# Tuning a minibinder against signal peptidase I

The target is signal peptidase I from Gloeobacter, possibly a single domain of it.

Target sequence: MGRMQRFVLCGFALGLVGCALQTDIRLRKMPDSGMEPTIRAQEVVRENFDALEKRPPGRFDLVVVKDPDKPDETTIRRVIALPGELVQVSAYRASVGGRSLDEPFISTQPATEDGAPRPKAEFGPLTVPADEYFVLGDNRAAASDNRRWKRSSVPVKDILAVVER

Starting binder: MRLRFEDGTLYVLIEVKKESEEEELMKRLKAFYQEYSDEDIEEVRVKRKGSGKIEIAAPREFLEALLDLIERFMKDPEEFEEYIKREQ

Backbone model:
Amino acid sequence: MGRMQRFVLCGFALGLVGCALQTDIRLRKMPDSGMEPTIRAQEVVRENFDALEKRPPGRFDLVVVKDPDKPDETTIRRVIALPGELVQVSAYRASVGGRSLDEPFISTQPATEDGAPRPKAEFGPLTVPADEYFVLGDNRAAASDNRRWKRSSVPVKDILAVVER
Amino acid sequence: MRLRFEDGTLYVLIEVKKESEEEELMKRLKAFYQEYSDEDIEEVRVKRKGSGKIEIAAPREFLEALLDLIERFMKDPEEFEEYIKREQ
């Protein structure tokens, strides 16, 4: 709850004129190529750290997440499946609840010959745990995400911000 | 405009009268950062500090490089917007 006493009072208490929501924006260079073509590597992005105090992550949100494989680092991925949903990836494309998602934002082209492990074209099925999210990079043939990370879904506490476009 | 320095970070407090001026300033900060090549600059933070005030926090060297543009914005936001368009 961070500054919960002020937020709660704004939600229930009348007359707290000084209780204003802070806007906490981070400008940061994109640390990898996992969201290409949506976000290019090294593109400066706007990360809003207050957005998730107002609402939970939604499907297709661009979110700042803690990287499970690199404990002091964060990256940006897209929310694909919500808590409790059944997700599967086939030919790099996601299905939720047995229905293919409309994913015009992805690239499925092989990205590189640098020898880096390629993410799986297939994944799942997985029922996303309570309070967790399944995230993928838009660069489906190159991104490290829940298909390859030590964790197959991300706890909501490790989703830190929403990227604004 | 007020400045303070703390633990390697420069904080710049700016008064902004309109939301459109705030958005234009944000666009300029983003564009400047995009072109700035210092690898040690990992982030720039922007916080709304009460009505009509914005605090920008970044490593000292980054904000010192941008201070002339910020000062122009503070003096004449309309002229600043026109200046930014010409510097494309």
């Amino acid at each position: 709850m961070g500054r919960m006493q002020r937020f709660v009072l704004c939600g229930f208490a009348l007359g707290l004129v000084g209780c204003a929501l802070q806007t906490d924006i981070r400008l940061r260079k994109m640390p990898d190529s996992g969201m290409e073509p949506t976000i290019r590597a090294q593109e400066v992005v706007r990360e809003n750290f207050d957005a998730l105090e107002k609402r939970p992550p939604g499907r297709f949100d661009l979110v700042v997440v803690k990287d499970p494989d690199k404990p002091d680092e964060t990256t940006i991925r897209r929310v694909i499946a919500l808590p409790g949903e059944l997700v599967q990836v086939s030919a790099y494309r996601a299905s939720v609840g047995g229905r293919s998602l409309d994913e015009p934002f992805i690239s499925t082209q092989p990205a590189t010959e640098d020898g880096a492990p390629r993410p799986k074209a297939e994944f799942g099925p997985l029922t996303v745990p309570a309070d967790e999210y399944f995230v993928l990079g838009d660069n489906r043939a190159a991104a490290s995400d829940n298909r390859r990370w030590k964790r197959s879904s991300v706890p909501v506490k490790d989703i830190l911000a929403v990227v604004e476009r | 405009m007020r400045l303070r320095f703390e633990d390697g970070t420069l904080y710049v407090l700016i008064e902004v009268k309109k939301e459109s001026e705030e958005e234009e300033l944000m666009k300029r900060l983003k564009a400047f950062y995009q072109e700035y090549s210092d690898e040690d600059i990992e982030e720039v933070r922007v916080k709304r500090k009460g009505s009509g005030k914005i605090e920008i926090a970044a490593p000292r060297e980054f904000l010192e490089a941008l201070l002339d543009l910020i000062e122009r914005f503070m003096k004449d936001p309309e002229e600043f917007e026109e200046y930014i368009k010409r510097e494309q």

All structures and binding effects described here are computed estimates, and only experiments could confirm them.

## The binder's third strand

The first variant, K47L, ranks far worse than the starting design. Binder Lys47, on the third strand, only grazes target Gln22, Thr23 and Asp24, yet with leucine in its place the complex cannot be modelled with confidence. A positive, flexible side chain may suit this polar, partly acidic stretch better than a hydrophobic one does.

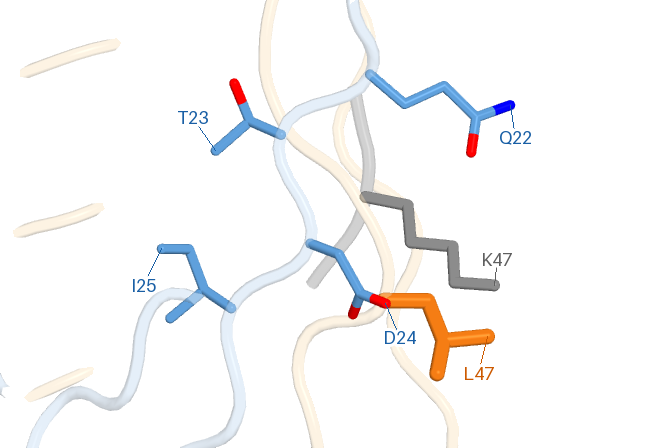
K47L laid onto the earlier design's pose, with the old side chain in gray, the new one in orange and target Gln22, Thr23, Asp24 and Ile25 in blue. Dashes in these pictures mark polar contacts in a single prediction; a bond that most other predictions lack is treated as absent in the text.

With R45M, on the same strand, predicted binding is far weaker. Binder Arg45 forms a salt bridge with target Asp24 and lies against target Arg26, whereas the methionine variant has no reliable placement on the target. Methionine offers length without charge, so the loss of attraction to Asp24 is a plausible cause. The starting design remains the current lead.

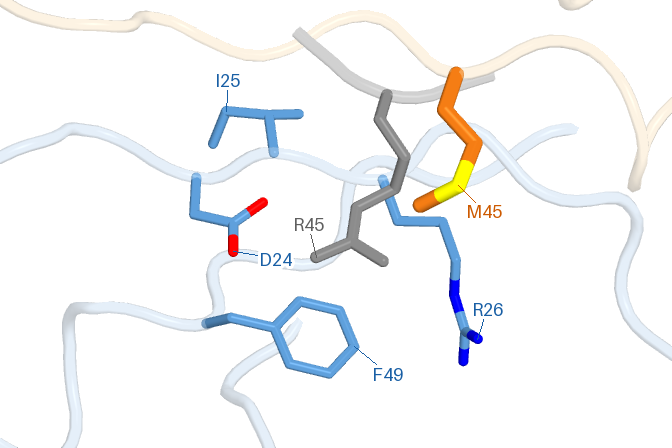
R45M laid onto the earlier design's pose, beside target Asp24, Ile25, Arg26 and Phe49.

## The first helix and the loop after it

S37P is expected to help, and this variant becomes the current lead. Neither serine nor proline at this binder loop position keeps a steady hold on the target, so direct contacts do not explain the gain. The binder does shift its position, and proline, whose ring restricts the backbone, may favor a loop shape that seats it better.

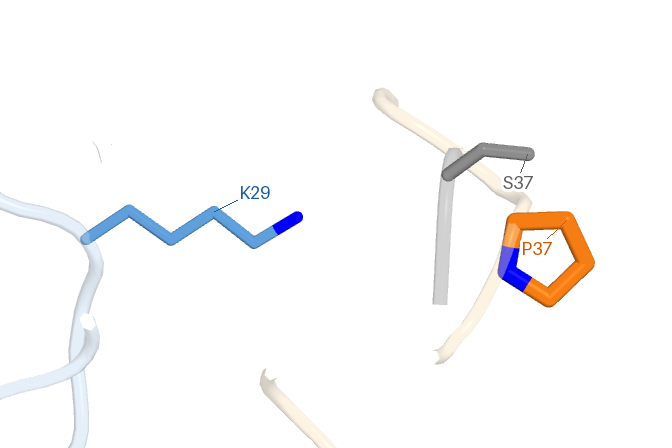
S37P in the binder loop, shown with target Lys29.

Adding K30E makes predicted binding far stronger. Binder Lys30, on the first helix, rests against target Val44. Glu30 keeps that contact, reaches target Leu27 and forms a salt bridge with target Arg46. The charge reversal probably works because the carboxylate complements the arginine while the carbons behind it cover a hydrophobic patch.

Nearby, binder Val46 now touches target Leu27, binder Met26 loses its packing with target Ile25 and Leu27, and binder Arg48 comes close to the like charge of target Arg46. The current lead is now S37P/K30E.

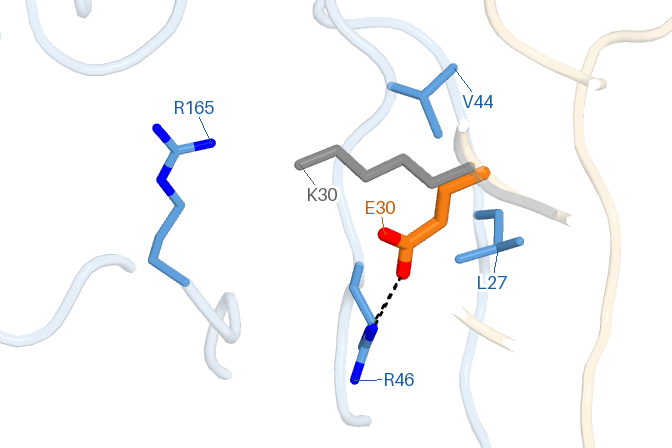
K30E with target Leu27, Val44, Arg46 and Arg165.

## The strand beside target Thr23

R48H ranks worse than the current lead and is set aside. Like arginine, histidine at binder position 48 makes a backbone hydrogen bond with the backbone of target Thr23. The close approach of positive charges at target Arg46 disappears, and binder Glu30 gains packing against that arginine. These changes look favorable, so the contacts leave the decline unexplained.

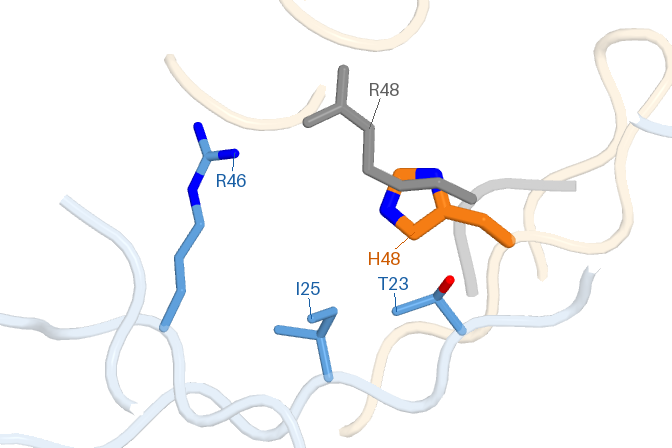
R48H with target Thr23, Ile25 and Arg46.

## Around the end of the first helix

Q34E is expected to hurt greatly. Binder Gln34 hydrogen-bonds to the backbone of target Gln42 and Val44 while lying against target Glu43 and Val44. Glu34 retains the packing and the bond to Val44, and adds a salt bridge with target Arg40, but loses the bond to Gln42. Elsewhere, binder Glu30 settles against target Arg46, and binder Tyr36 gains a backbone hydrogen bond to target Lys29.

Glutamine's amide can donate hydrogen bonds, which a charged carboxylate cannot. That loss, along with a negative charge beside target Glu43, may outweigh the new salt bridge.

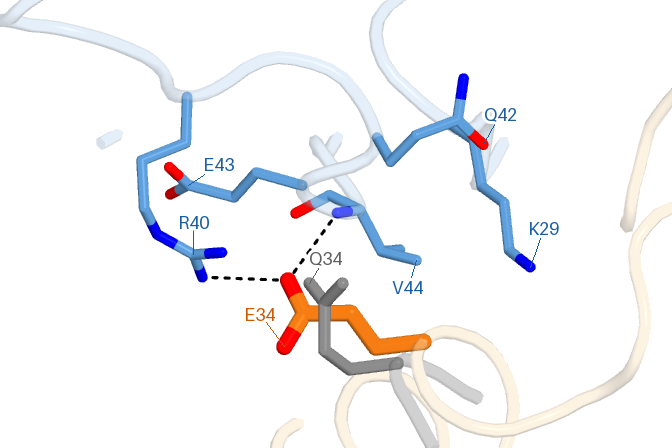
Q34E with target Lys29, Arg40, Gln42, Glu43 and Val44.

The loop swap Y36M ranks far worse. Binder Tyr36 only brushes target Lys29 in the current lead, while Met36 makes a backbone hydrogen bond to it in a shifted complex. Target Lys29 also gains a backbone hydrogen bond with binder Gln34 and a salt bridge with binder Asp38, and binder Glu30 leans on target Arg46.

The helix, however, gives up packing of Leu29 with target Leu27, Tyr33 with target Lys29 and Gln34 with target Glu43. The added polar contacts seem a poor exchange for that fit.

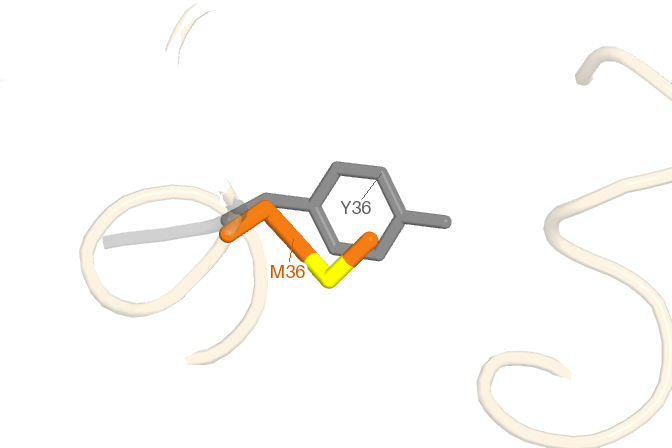
Y36M, with the old binder laid onto the new pose and no target residue near enough to draw.

Predicted binding is much weaker with L29Y. Binder Leu29 meets target Leu27 in a hydrophobic contact, and the tyrosine variant yields no trustworthy model of the complex. A larger ring with a polar tip may not fit where leucine does. S37P/K30E stays the current lead.

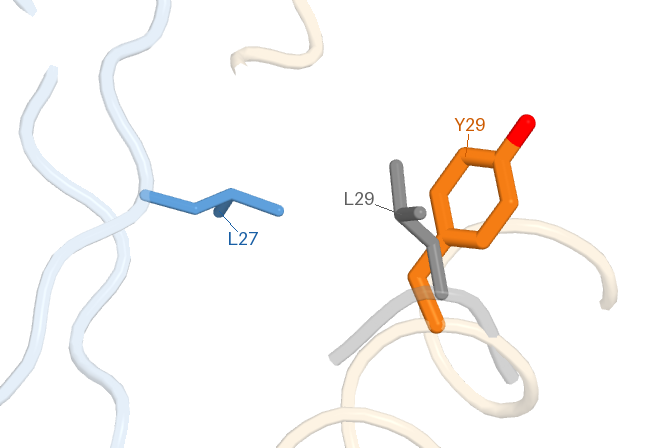
L29Y laid onto the earlier design's pose, next to target Leu27.

## Back to the strand beside target Thr23

R48I ranks better and is carried forward, making S37P/K30E/R48I the current lead. Binder Ile48 preserves the main-chain hydrogen bond with target Thr23 and puts no positive charge near target Arg46. Relief of repulsion cannot be the whole story, since histidine also removes that close approach and ranks worse. An aliphatic side chain may be better suited to this site near target Ile25.

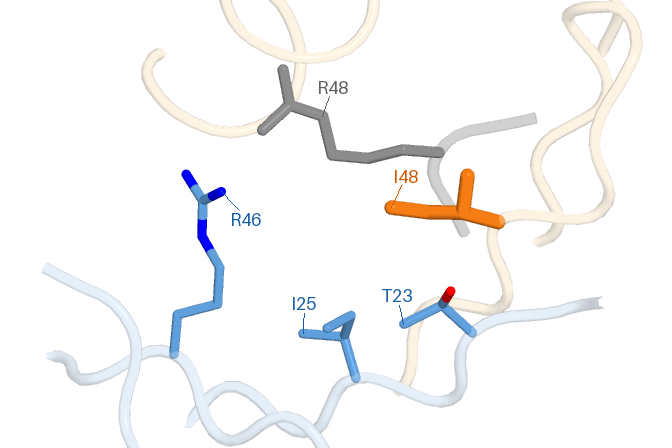
R48I with target Thr23, Ile25 and Arg46.

## The helix face over target Val44

With Q34K, predicted binding is weaker. Binder Lys34 makes only glancing contact with target Lys29 and Val44. Gone are glutamine's hydrogen bonds to the backbone of target Gln42 and Val44, and its close fit against target Glu43 and Val44. Since replacements of either charge rank worse, the neutral amide appears to be what suits this exposed backbone.

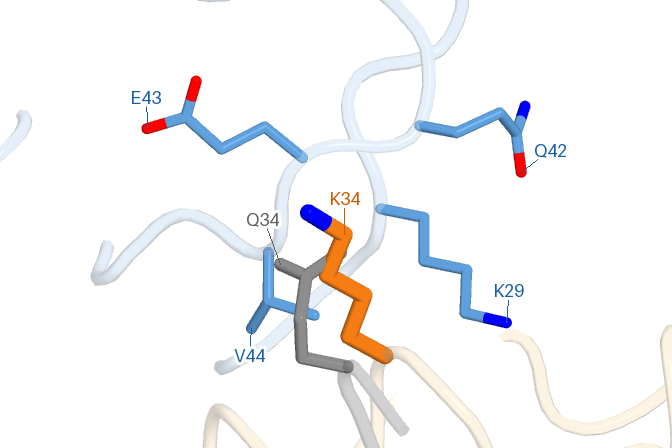
Q34K with target Lys29, Gln42, Glu43 and Val44.

The neighboring swap, Y33I, is expected to hurt. Binder Tyr33 spreads across target Leu27, Arg28, Lys29 and Val44, while isoleucine reaches only Leu27 and Val44. Packing also lapses between binder Gln34 and target Glu43, and between binder Val44 and target Leu27.

A backbone hydrogen bond from binder Tyr36 to target Lys29 and a salt bridge from binder Arg45 to target Asp24 do not make up the difference. The site probably needs the ring's reach as well as its hydrophobicity. Neither helix swap is kept.

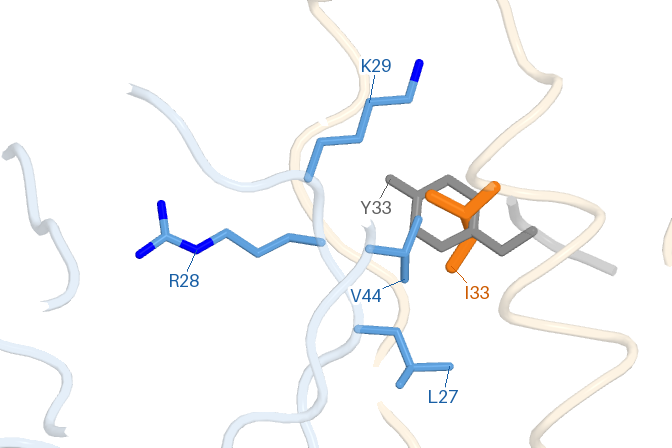
Y33I with target Leu27, Arg28, Lys29 and Val44.

## The edges of the strand pairing

E42Y ranks far worse. Binder Glu42, in the loop before the third strand, skims target Leu27 and Arg28, and tyrosine finds no lasting contact. Binder Tyr36 gains a backbone hydrogen bond to target Lys29, and binder Arg45 a salt bridge with target Asp24, so the contacts do not account for the large drop. One possibility is that glutamate provides longer-range attraction to this arginine-rich part of the target.

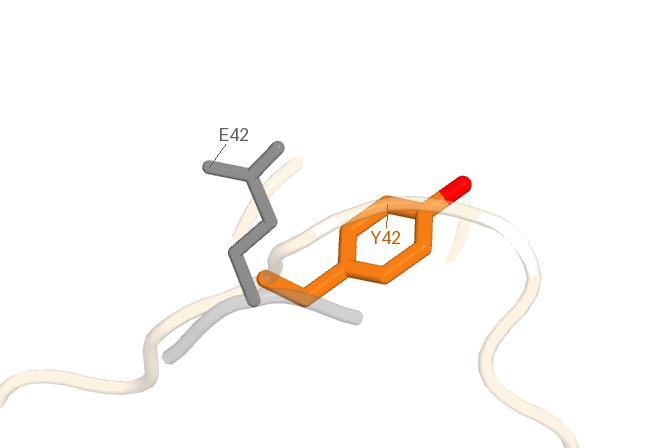
E42Y, with no target residue close enough to be shown.

K49F leaves predicted binding about the same. Binder Lys49 lightly touches target Leu21 and Gln22, and phenylalanine rests more fully against Gln22. Extra packing on this target loop seems to add little, and the current lead keeps its lysine.

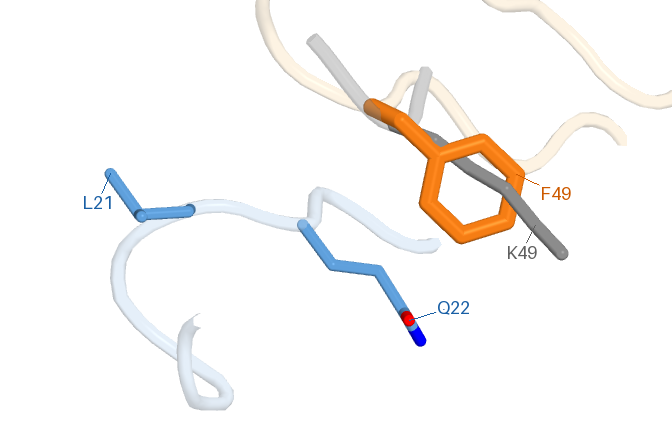
K49F, with the old binder laid onto the new pose, beside target Leu21 and Gln22.

## The surroundings of target Arg46

M26L ranks about level with the current lead and is not adopted. In the current lead, binder Met26 on the first helix contacts target Leu27 and Arg46, whereas leucine touches only Arg46. The lost contact may be dispensable because other helix residues also cover target Leu27.

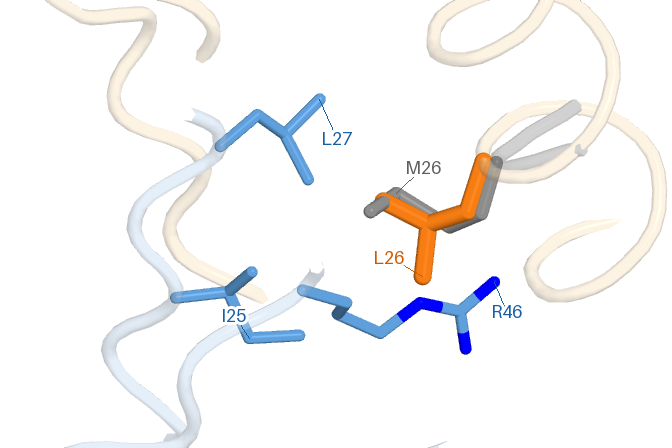
M26L with target Ile25, Leu27 and Arg46.

E30D makes predicted binding far weaker, so glutamate stays. Binder Asp30 still forms the salt bridge with target Arg46 but loses glutamate's packing against target Leu27 and Val44. The binder shifts, and its Gln34 no longer rests on target Glu43. Aspartate carries the same charge on a chain one carbon shorter, which suggests that length matters here alongside charge.

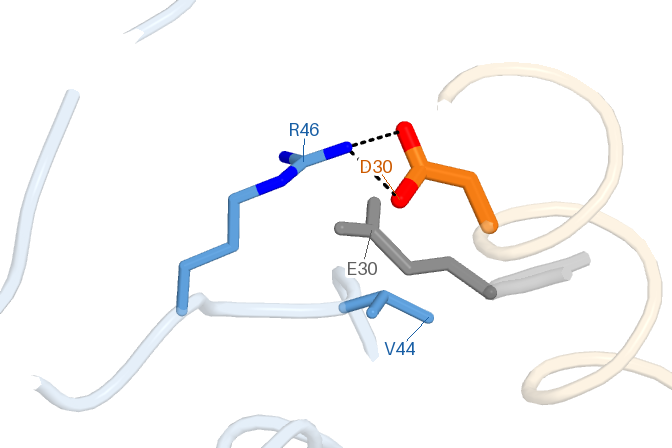
E30D, with the old binder laid onto the new pose, beside target Val44 and Arg46.

I48L is expected to make little difference, and the current lead retains isoleucine. Binder Leu48 keeps the backbone pairing with target Thr23 and adds packing against target Thr23 and Ile25 without a clear benefit. This fits a preference for aliphatic character over any exact shape.

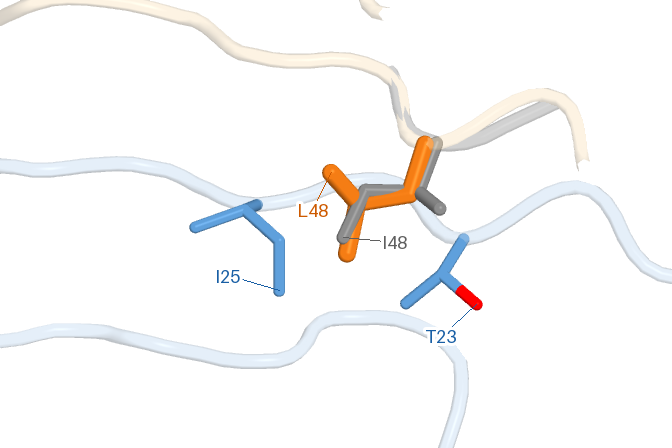
I48L with target Thr23 and Ile25.

## The interface as a whole

The best design overall is S37P/K30E/R48I. It ranks far better than the starting binder, and its interface is predicted with confidence.

Final binder: MRLRFEDGTLYVLIEVKKESEEEELMKRLEAFYQEYPDEDIEEVRVKIKGSGKIEIAAPREFLEALLDLIERFMKDPEEFEEYIKREQ

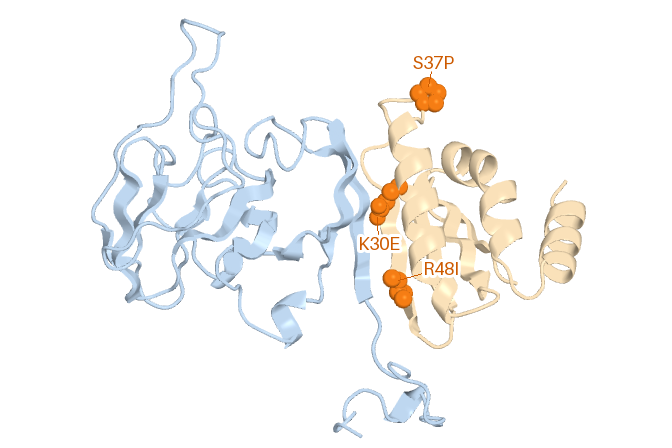
The whole final complex, with the target in pale blue, the binder in pale orange and the side chains changed by S37P/K30E/R48I as orange spheres.

The predictions favor a binder that pairs a strand with the target and lays a helix alongside. On the strand, binder Val44, Val46 and Ile48 bond backbone to backbone with target Leu27, Ile25 and Thr23, respectively. Position 48 does best with an aliphatic side chain, while Arg45 and Lys47 are favored as positive residues near target Asp24. In the preceding loop, proline is preferred at 37 and glutamate at 42, and binder Glu43 forms a salt bridge with target Arg26.

On the helix, the predictions favor glutamate at 30, long enough to cover target Leu27 and Val44 while joining binder Glu23 in pairing with target Arg46. They also favor leucine at 29, a broad aromatic side chain at 33 and a neutral amide at 34 to bond with the target backbone. Binder positions 26 and 49 tolerate the swaps tried.

The changes to avoid in the binder are shortening Glu30, placing a charge at 34, enlarging Leu29, removing the rings of Tyr33 or Tyr36, and trading the charges at 42, 45 or 47 for more hydrophobic side chains.